# Nanobody mutations against ribosomal protein bL25

The target is bL25, a protein of the large ribosomal subunit, from an Acidobacteriota bacterium.

Target sequence: MAEITVQAEERQEVGKGPNRRLRTQGKIPAVLYGHGLETLSVSVDTGDVDEILCSETGHNTIFKLQVGSNSTDVLIRDYQLDPVKGTLLHADFQVVALDKKMTFSVPVQTMGTASGVTAGGVLDIVLREIELECLPSNVPDHIPVDITELEIGDSVRVEALQLDLSKISVLSDPNLVILSIVPPHVEEEPEAIAEEEEELEEPELIKKGKAEEEEETEEKGKGKAQAAKQDKE

Starting nanobody: DVQLQESGGGLVQAGGSLRLSCAASGSILELYLMGWWRQAPGKEREFVARIKRDGSTKLADSVKGRFTISIDSAENTLALQMNRLKPEDTAVYYCFAPDRFRYWGQGTQVTVSS

The predicted pose of the binder on its target:
């Protein structure tokens, strides 16, 4: 068991100015909430948050947050990024009670390559995560969905997931489609570009195709046969 | 929606080099960080490297000085340059992006023969 501990300091000052100063020191403001506790404003080292995000379980990683003499089991529920700079602005830590079931959003991960996709179909993922209720120690890091035998027109619903239901309760509607293999479809209007008016460069090439009537017998073996295939419109 | 696909794995002799790539279906620049994990046969997954959007990197001690992680924004890919490869580097290498959802690639096999 690898147990991660993050040091946090309770914040007295909140607002734009103090939070900006934290970030210049390599820290970010955060809040700690949940399990009936009042929200606590804290600050944490950005590097510690990065470490948790890089862990195998990612945002579902349970770690210990040390605030003064108190140590609390938490997870990162959410975080905010600066939309321009992409730097970390704020984090939300939710208290986890290890002996109580709670709700987790667990990502779906496809396994294998669908037969339908190999045949030219397109994998359409509708639900990227499934809501589960379980003890924190039983939360999976992802839900594997084997798509190897799926053909075009096949789908997988939540009810088909292979989870240990003795430990995990699936909260998502079992009739919802997680993913499907849809037929390949050329985006929109093929006529808009398929005809001979490709604007400027191509019209002359089409006229070159007519040259085949006079000398195509000597151009044997040239790819000009492909010009004849274009006439099936 | 971000889908990740690794490529560039293969068989290489010890001391050789490989360059792994991870293509993303969405803009790689919208991710806070990306990285690589690996899993050798019979072992647990092991962190290899990560890179943040500002270019800062972290590498596992076992690969420091030999591996370089980078982002190619023009090709929208994450790259892992692996030099002076050792048989111990033999593993399946996984690309990951632990944004709001953890995204994993399917993995690419790297085999280093002695």
């Amino acid at each position: 068991m690898a147990e991660i501990t993050v040091q946090a300091e309770e914040r007295q000052e909140v607002g734009k100015g103090p939070n900006r100063r934290l970030r210049t020191q390599g820290k970010i403001p955060a809040v700690l909430y949940g399990h009936g506790l009042e929200t606590l404003s804290v600050s944490v080292d950005t590097g510690d948050v990065d470490e948790i995000l890089c862990s195998e379980t990612g945002h579902n990683t349970i770690f210990k947050l040390q605030v003064g003499s108190n140590s609390t089991d938490v997870l990162i529920r959410d975080y905010q990024l600066d939309p321009v700079k992409g730097t970390l602005l704020h984090a939300d830590f939710q208290v986890v009670a290890l002996d109580k079931k709670m709700t987790f959003s667990v990502p779906v991960q496809t396994m294998g390559t669908a037969s339908g996709v190999t045949a030219g179909g397109v994998l359409d993922i509708v639900l990227r995560e499934i809501e589960l209720e379980c003890l924190p120690s039983n939360v999976p890091d992802h839900i594997p969905v084997d798509i190897t035998e799926l053909e075009i027109g096949d789908s997988v619903r939540v009810e088909a997931l292979q989870l240990d239901l003795s430990k995990i309760s699936v909260l998502s509607d079992p009739n919802l489609v997680i993913l499907s293999i849809v037929p390949p479809h050329v985006e929109e209007e093929p006529e808009a570009i398929a005809e001979e008016e490709e604007e400027l460069e191509e019209p002359e090439l089409i006229k070159k195709g007519k040259a085949e009537e006079e000398e195509e017998t000597e151009e044997k073996g040239k790819g000009k046969a492909q010009a004849a295939k274009q006439d099936k419109e | 929606d971000v889908q990740l696909q690794e490529s560039g794995g293969g068989l290489v002799q010890a001391g050789g080099s490989l360059r792994l790539s991870c293509a993303a279906s969405g803009s790689i620049l919208e991710l806070y960080l990306m990285g690589w994990w690996r899993q050798a046969p019979g072992k647990e997954r092991e962190f290899v490297a990560r890179i943040k959007r500002d270019g800062s990197t972290k590498l596992a001690d076992s690969v420091k000085g030999r591996f370089t992680i980078s982002i190619d924004s023009a090709e929208n890919t994450l790259a892992l340059q692996m030099n002076r490869l050792k048989p111990e580097d033999t593993a399946v290498y996984y690309c990951f992006a632990p944004d709001r959802f953890r995204y994993w690639g399917q993995g690419t096999q790297v085999t280093v023969s002695s």

The site includes a helical stretch bearing D50, E51, L53 and C54, the loop after it, a strand and loop from Y79 to L88, and a patch around R128 and E129. Numbering runs sequentially along each chain, and every mutation is in the nanobody. All structures and binding effects here come from computation, not experiment.

## L33→M

What does L33→M do in CDR1 of the starting nanobody?

It is predicted to stabilize the complex, and this design becomes the current lead. Leucine touches target C54, while the longer, more flexible methionine also reaches D50, which may explain the gain. Elsewhere, nanobody R53 and R102 gain hydrogen bonds to the target backbone, while W37 and D99 lose theirs to target C54 and Y79.

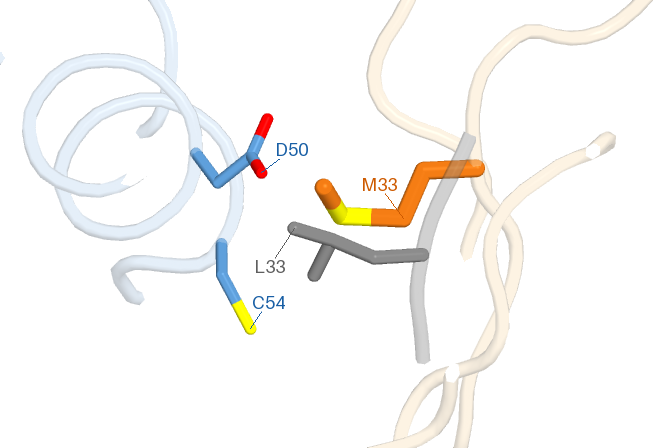
L33→M beside target D50 and C54, with the old side chain gray, the new one orange and target residues blue. In every panel, a dashed line is a polar contact in that particular model; the text goes by what most predictions agree on, which may be fewer bonds.

## I28→V

Does I28→V in CDR1 matter?

Predicted binding is about the same, so the current lead stays. Neither side chain keeps steady contact with the target, although nanobody Y103 now touches target R128.

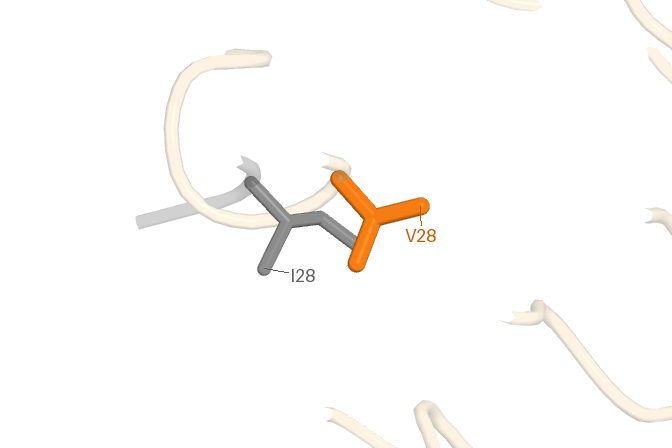
I28→V, with no target residue close enough to draw.

## Y32→D, R53→G and F101→P

How does the nanobody fare with Y32→D, R53→G and F101→P, one in each CDR?

Computed binding goes down sharply, and no reliable pose emerges. In the current lead, Y32 hydrogen-bonds to target D50 and lies against L53, L81 and L88. Nanobody R53 bonds to the backbone of target P83 and V84, and F101 meets target H59, S105 and E129. All these side chains shrink, so the blame cannot be assigned.

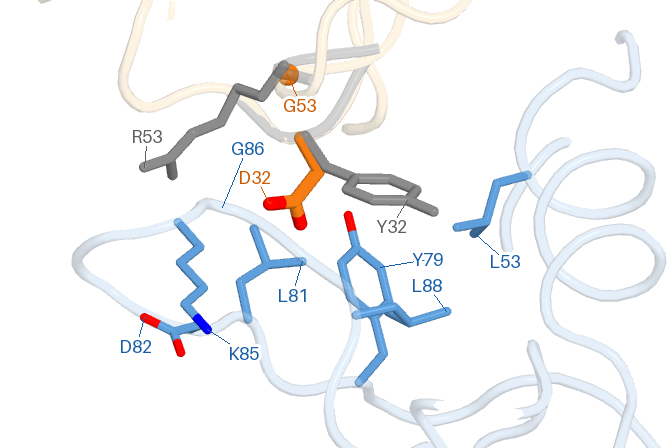
Y32→D and R53→G laid onto the earlier pose, near target L53, Y79, L81 and G86.

## R50→S, D99→L and R102→E

What follows from R50→S in CDR2 with D99→L and R102→E in CDR3?

This design is expected to be a much weaker binder, and its placement is uncertain. Before mutation, R50 touches target C54, D99 grazes Y79, and R102 bonds to the backbone of target L53 and S55. Glutamate cannot donate those bonds and brings negative charge to an acidic region, a plausible but untested cause.

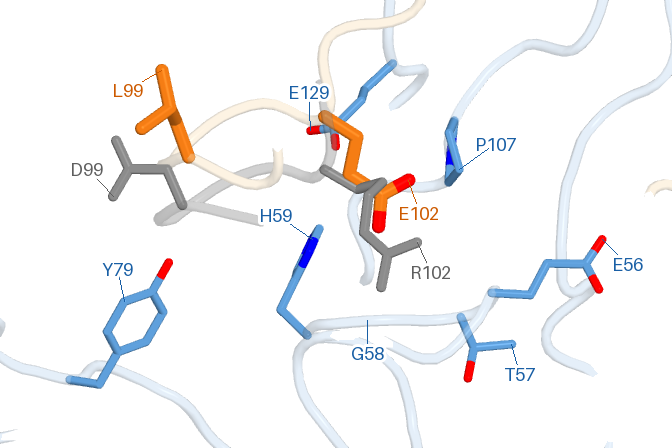
R102→E and D99→L near target E56, H59, Y79 and E129.

## Y32→E, R50→M and F96→Y

And if Y32→E is combined with R50→M and, in CDR3, F96→Y?

Predicted binding is far weaker, with no dependable pose. Nanobody R50 and F96 both touch target C54 in the current lead. Glutamate at 32 would put an acid near target D50 and the leucines, though any of the mutations could contribute.

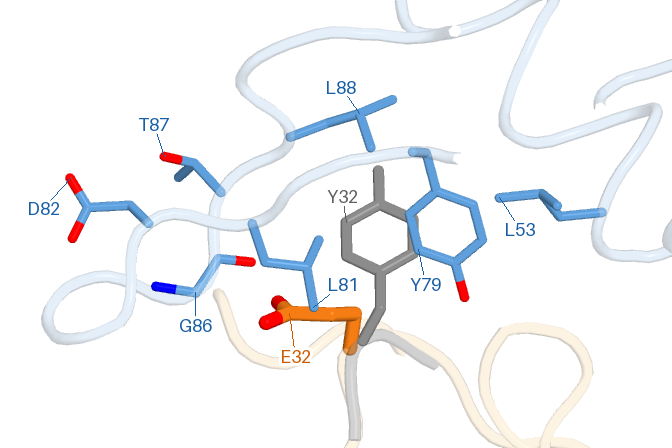
Y32→E laid onto the earlier pose, among target L53, Y79, L81 and L88.

## Y32→S

What happens with Y32→S alone?

The mutation is predicted to destabilize the complex greatly, leaving the pose unresolved. Serine keeps a hydroxyl but is probably too short to reach target D50 or cover the leucines.

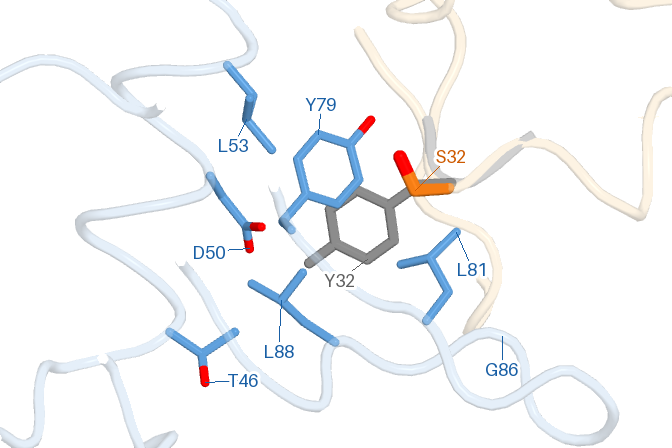
Y32→S laid onto the earlier pose, near target D50, L53, L81 and L88.

## Y32→L

How does Y32→L compare with the current lead?

Computed binding falls steeply here too, and no trustworthy arrangement is found. Leucine is hydrophobic but lacks both the ring and the hydroxyl. Together with serine, it suggests that this spot needs tyrosine's mix of broad nonpolar surface and hydrogen bonding.

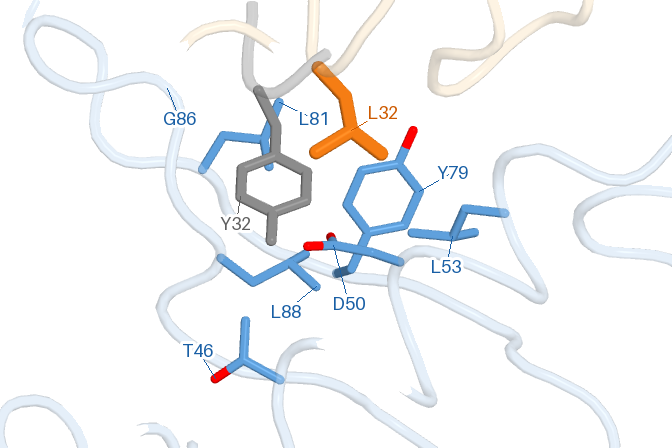
Y32→L near target D50, L53, L81 and L88.

## L29→S, P98→I and F101→Y

What comes of L29→S in CDR1 with P98→I and F101→Y in CDR3?

Predicted binding is much stronger, and all three mutations join L33→M in the current lead. Position 29 makes no lasting contact either way. Isoleucine at 98 covers target C54 as well as L53, though proline's backbone bond to Y79 goes. Tyrosine at 101 lies against target R128 and E129, leaving H59 and S105; a ring with a polar tip plausibly suits that charged pair.

The pose shifts: W37 regains its bond to the target C54 backbone, Y32 trades target L53 for T87, and nanobody R50 leaves C54. No single mutation can be credited.

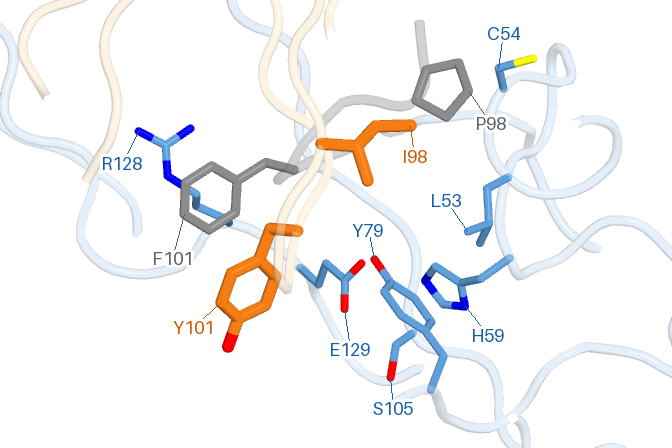
F101→Y and P98→I with target L53, C54, R128 and E129.

## L31→F, R100→Q and R102→K

What is the effect of L31→F in CDR1 with R100→Q and R102→K in CDR3?

Computed binding holds level, and the mutations are not kept. Position 31 stays off the target, and 100 only skims it. In a shifted pose, lysine at 102 bonds to the backbone of target L53, C54 and S55, much as arginine does with L53, S55 and E56. Either positive donor appears to suit this helix end. Nanobody R45 also gains a salt bridge to target E56.

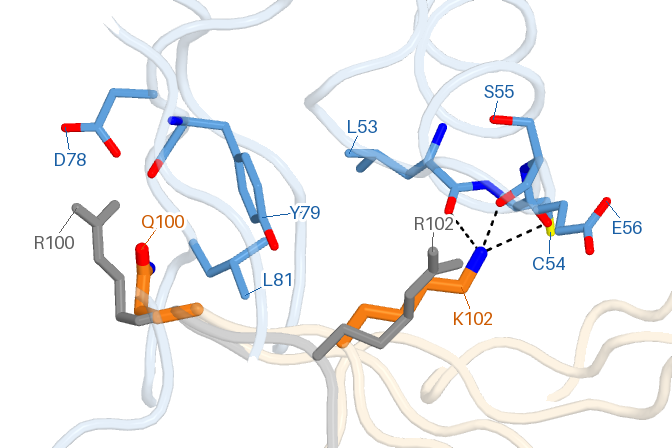
R102→K and R100→Q near target L53, C54, S55 and Y79.

## R53→V, K58→H and D99→W

Where do R53→V and K58→H in CDR2, together with D99→W, leave the design?

It is expected to be a weaker binder than the current lead. Valine loses arginine's bond to the target V84 backbone and its contact with G86, while histidine loses the salt bridge to E51. Tryptophan keeps position 99's backbone bond to target Y79. The lost polar links are likely causes, although the pose also moves and Y101 leaves target R128.

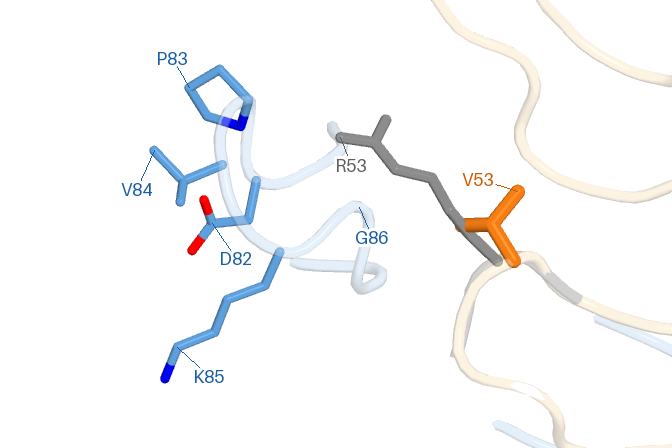
R53→V beside the target loop from D82 to G86.

## Y32→L, Y101→R and R102→K

How do Y32→L, Y101→R and R102→K behave together?

They are predicted to destabilize the complex. Leucine at 32 still touches target L81 and L88 in a shifted pose, but loses T87 and the hydrogen bond to D50. Arginine at 101 puts positive charge close to target R128, while lysine at 102 retains backbone bonds. The first two mutations are the likelier culprits.

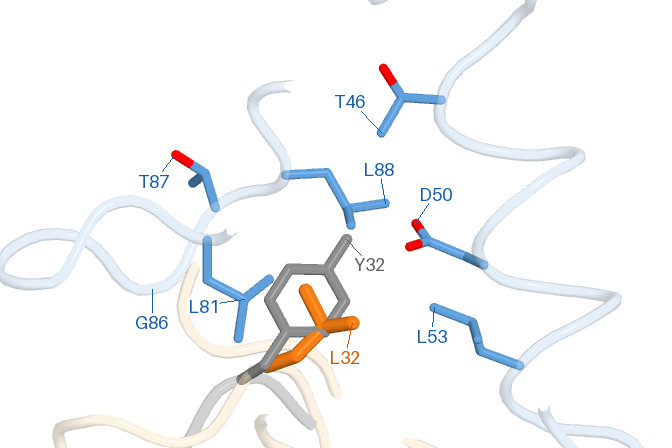
Y32→L near target D50, L81, T87 and L88.

## I28→V

What does I28→V do in the current lead's background?

Predicted binding is essentially unchanged, and isoleucine stays. The pose shifts, but neither residue engages the target steadily.

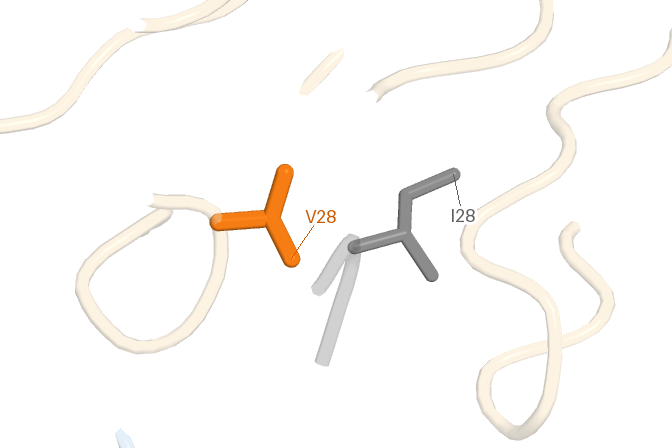
I28→V with the old binder laid onto the new pose and no target residue near enough to draw.

## E30→D

Does E30→D in CDR1 make a difference?

Computed binding scarcely moves, so the mutation is set aside. It shortens an acidic side chain that has no stable target contact before or after.

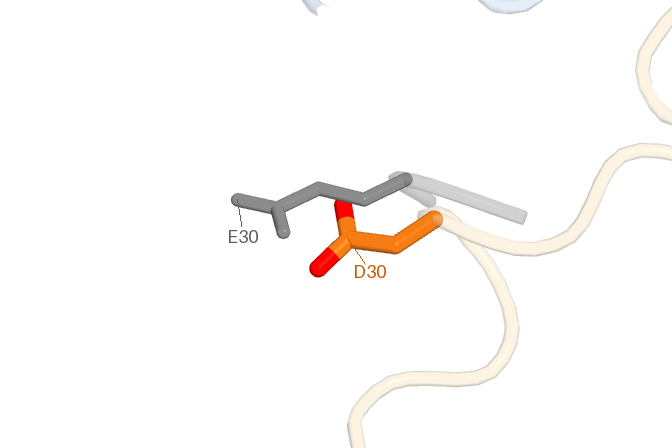
E30→D, with no target residue within drawing range.

## R53→W, D99→Y and Y101→H

What results from R53→W, D99→Y and Y101→H?

Predicted binding is weaker. As the pose shifts, tryptophan touches target T87 but gives up V84 and G86. Tyrosine at 99 keeps the backbone bond to target Y79 and adds L81, while histidine at 101 loses R128 and only brushes Y79 and E129. The added contacts apparently fail to offset the losses.

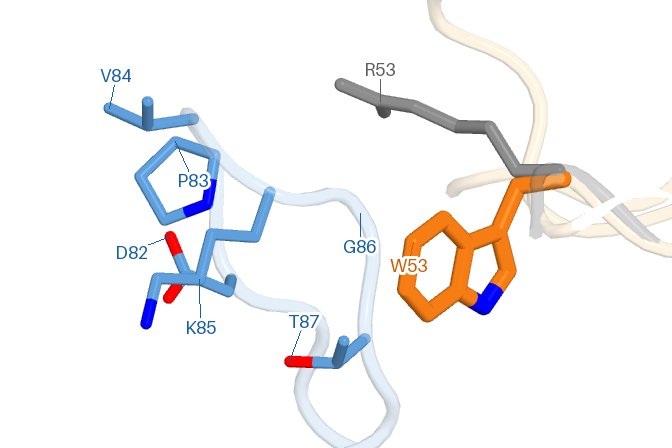
R53→W beside target V84, G86 and T87.

## E30→D, L31→F and R100→F

How does the complex respond to E30→D, L31→F and R100→F?

Computed binding goes down. Positions 30 and 31 remain off the target. Phenylalanine at 100 gains contacts with target H59, R77, D78 and Y79, plus a backbone bond to Y79. But the pose shifts, and nanobody R53 loses its bond to target V84 while F96 leaves C54. The new contacts may come at the expense of better ones.

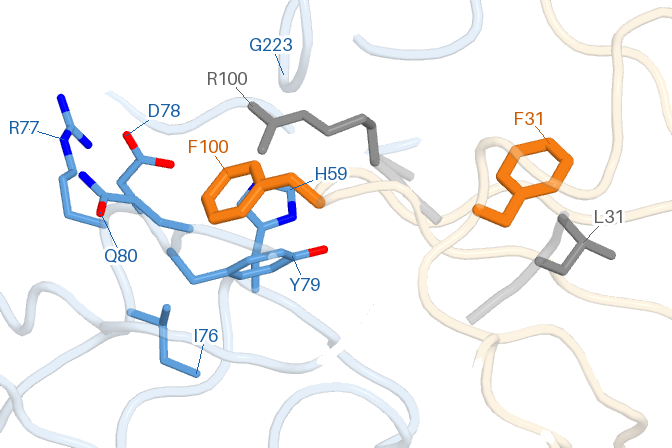
R100→F and L31→F near target H59, R77, D78 and Y79.

## Y101→R

What does Y101→R do by itself?

It is predicted to destabilize the complex. Tyrosine rests against target R128 and E129, whereas arginine, in a shifted pose, only grazes Y79. Loss of the ring, perhaps with repulsion from R128, is a reasonable explanation.

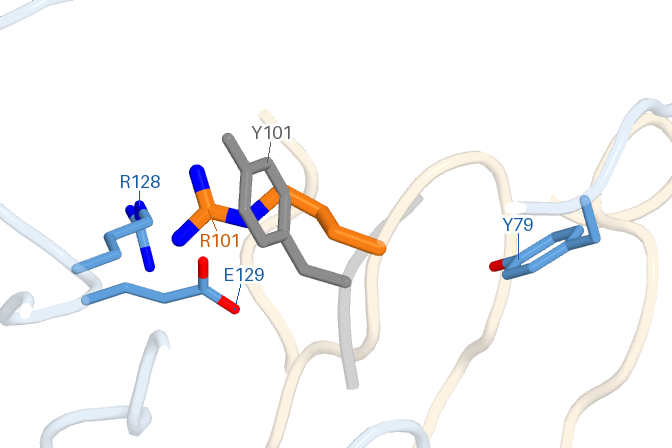
Y101→R with target Y79, R128 and E129.

## M33→Y, R53→T and R100→L

What about M33→Y, R53→T and R100→L?

This design is expected to be a far weaker binder, with no credible pose. Tyrosine may crowd the spot where methionine meets target D50 and C54, and threonine probably cannot reach the V84 backbone. R100 has little contact to lose. The separate effects are unknown.

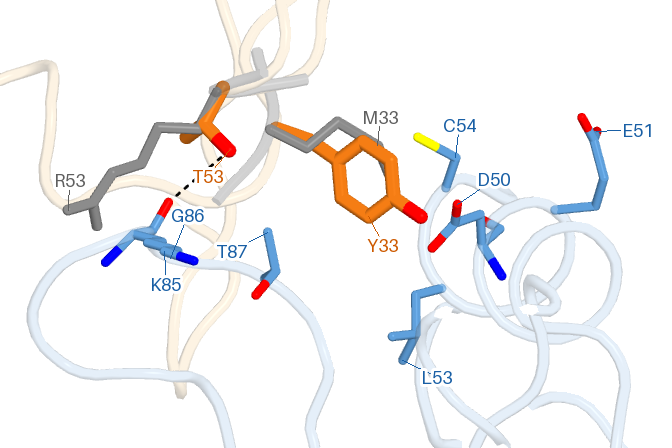
R53→T and M33→Y near target D50, C54, K85 and G86.

## The resulting nanobody

The best design carries L29→S, L33→M, P98→I and F101→Y. Its predicted binding is much stronger than the starting nanobody's, with moderate confidence in the modelled interface.

Final sequence: DVQLQESGGGLVQAGGSLRLSCAASGSISELYMMGWWRQAPGKEREFVARIKRDGSTKLADSVKGRFTISIDSAENTLALQMNRLKPEDTAVYYCFAIDRYRYWGQGTQVTVSS

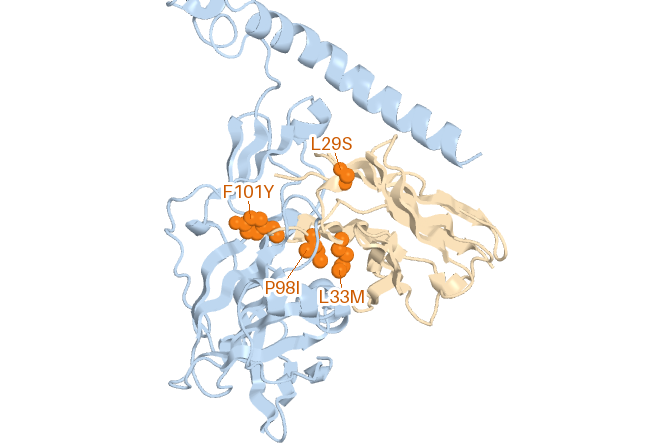
The final complex, with the target pale blue, the nanobody pale orange and side chains that differ from the start as orange spheres.

## What this target wants

The predictions favor tyrosine at nanobody position 32, bonding to target D50 while covering L81 and L88. They favor nonpolar side chains around target L53 and C54, supplied by M33, F96 and I98, with W37 bonding to the C54 backbone. Tyrosine at 101 suits target R128 and E129.

Positive side chains complete the modelled interface: K52 and K58 pair with target D50 and E51, R53 reaches the V84 backbone, and arginine or lysine at 102 bonds to the backbone around S55. Support for these comes from contacts and combined mutations only.

The predictions argue against replacing Y32 or putting arginine at 101 and, less directly, against removing R53, placing an acid at 102 or adding a ring at 100. Conservative mutations at 28 and 30 offer no computed gain.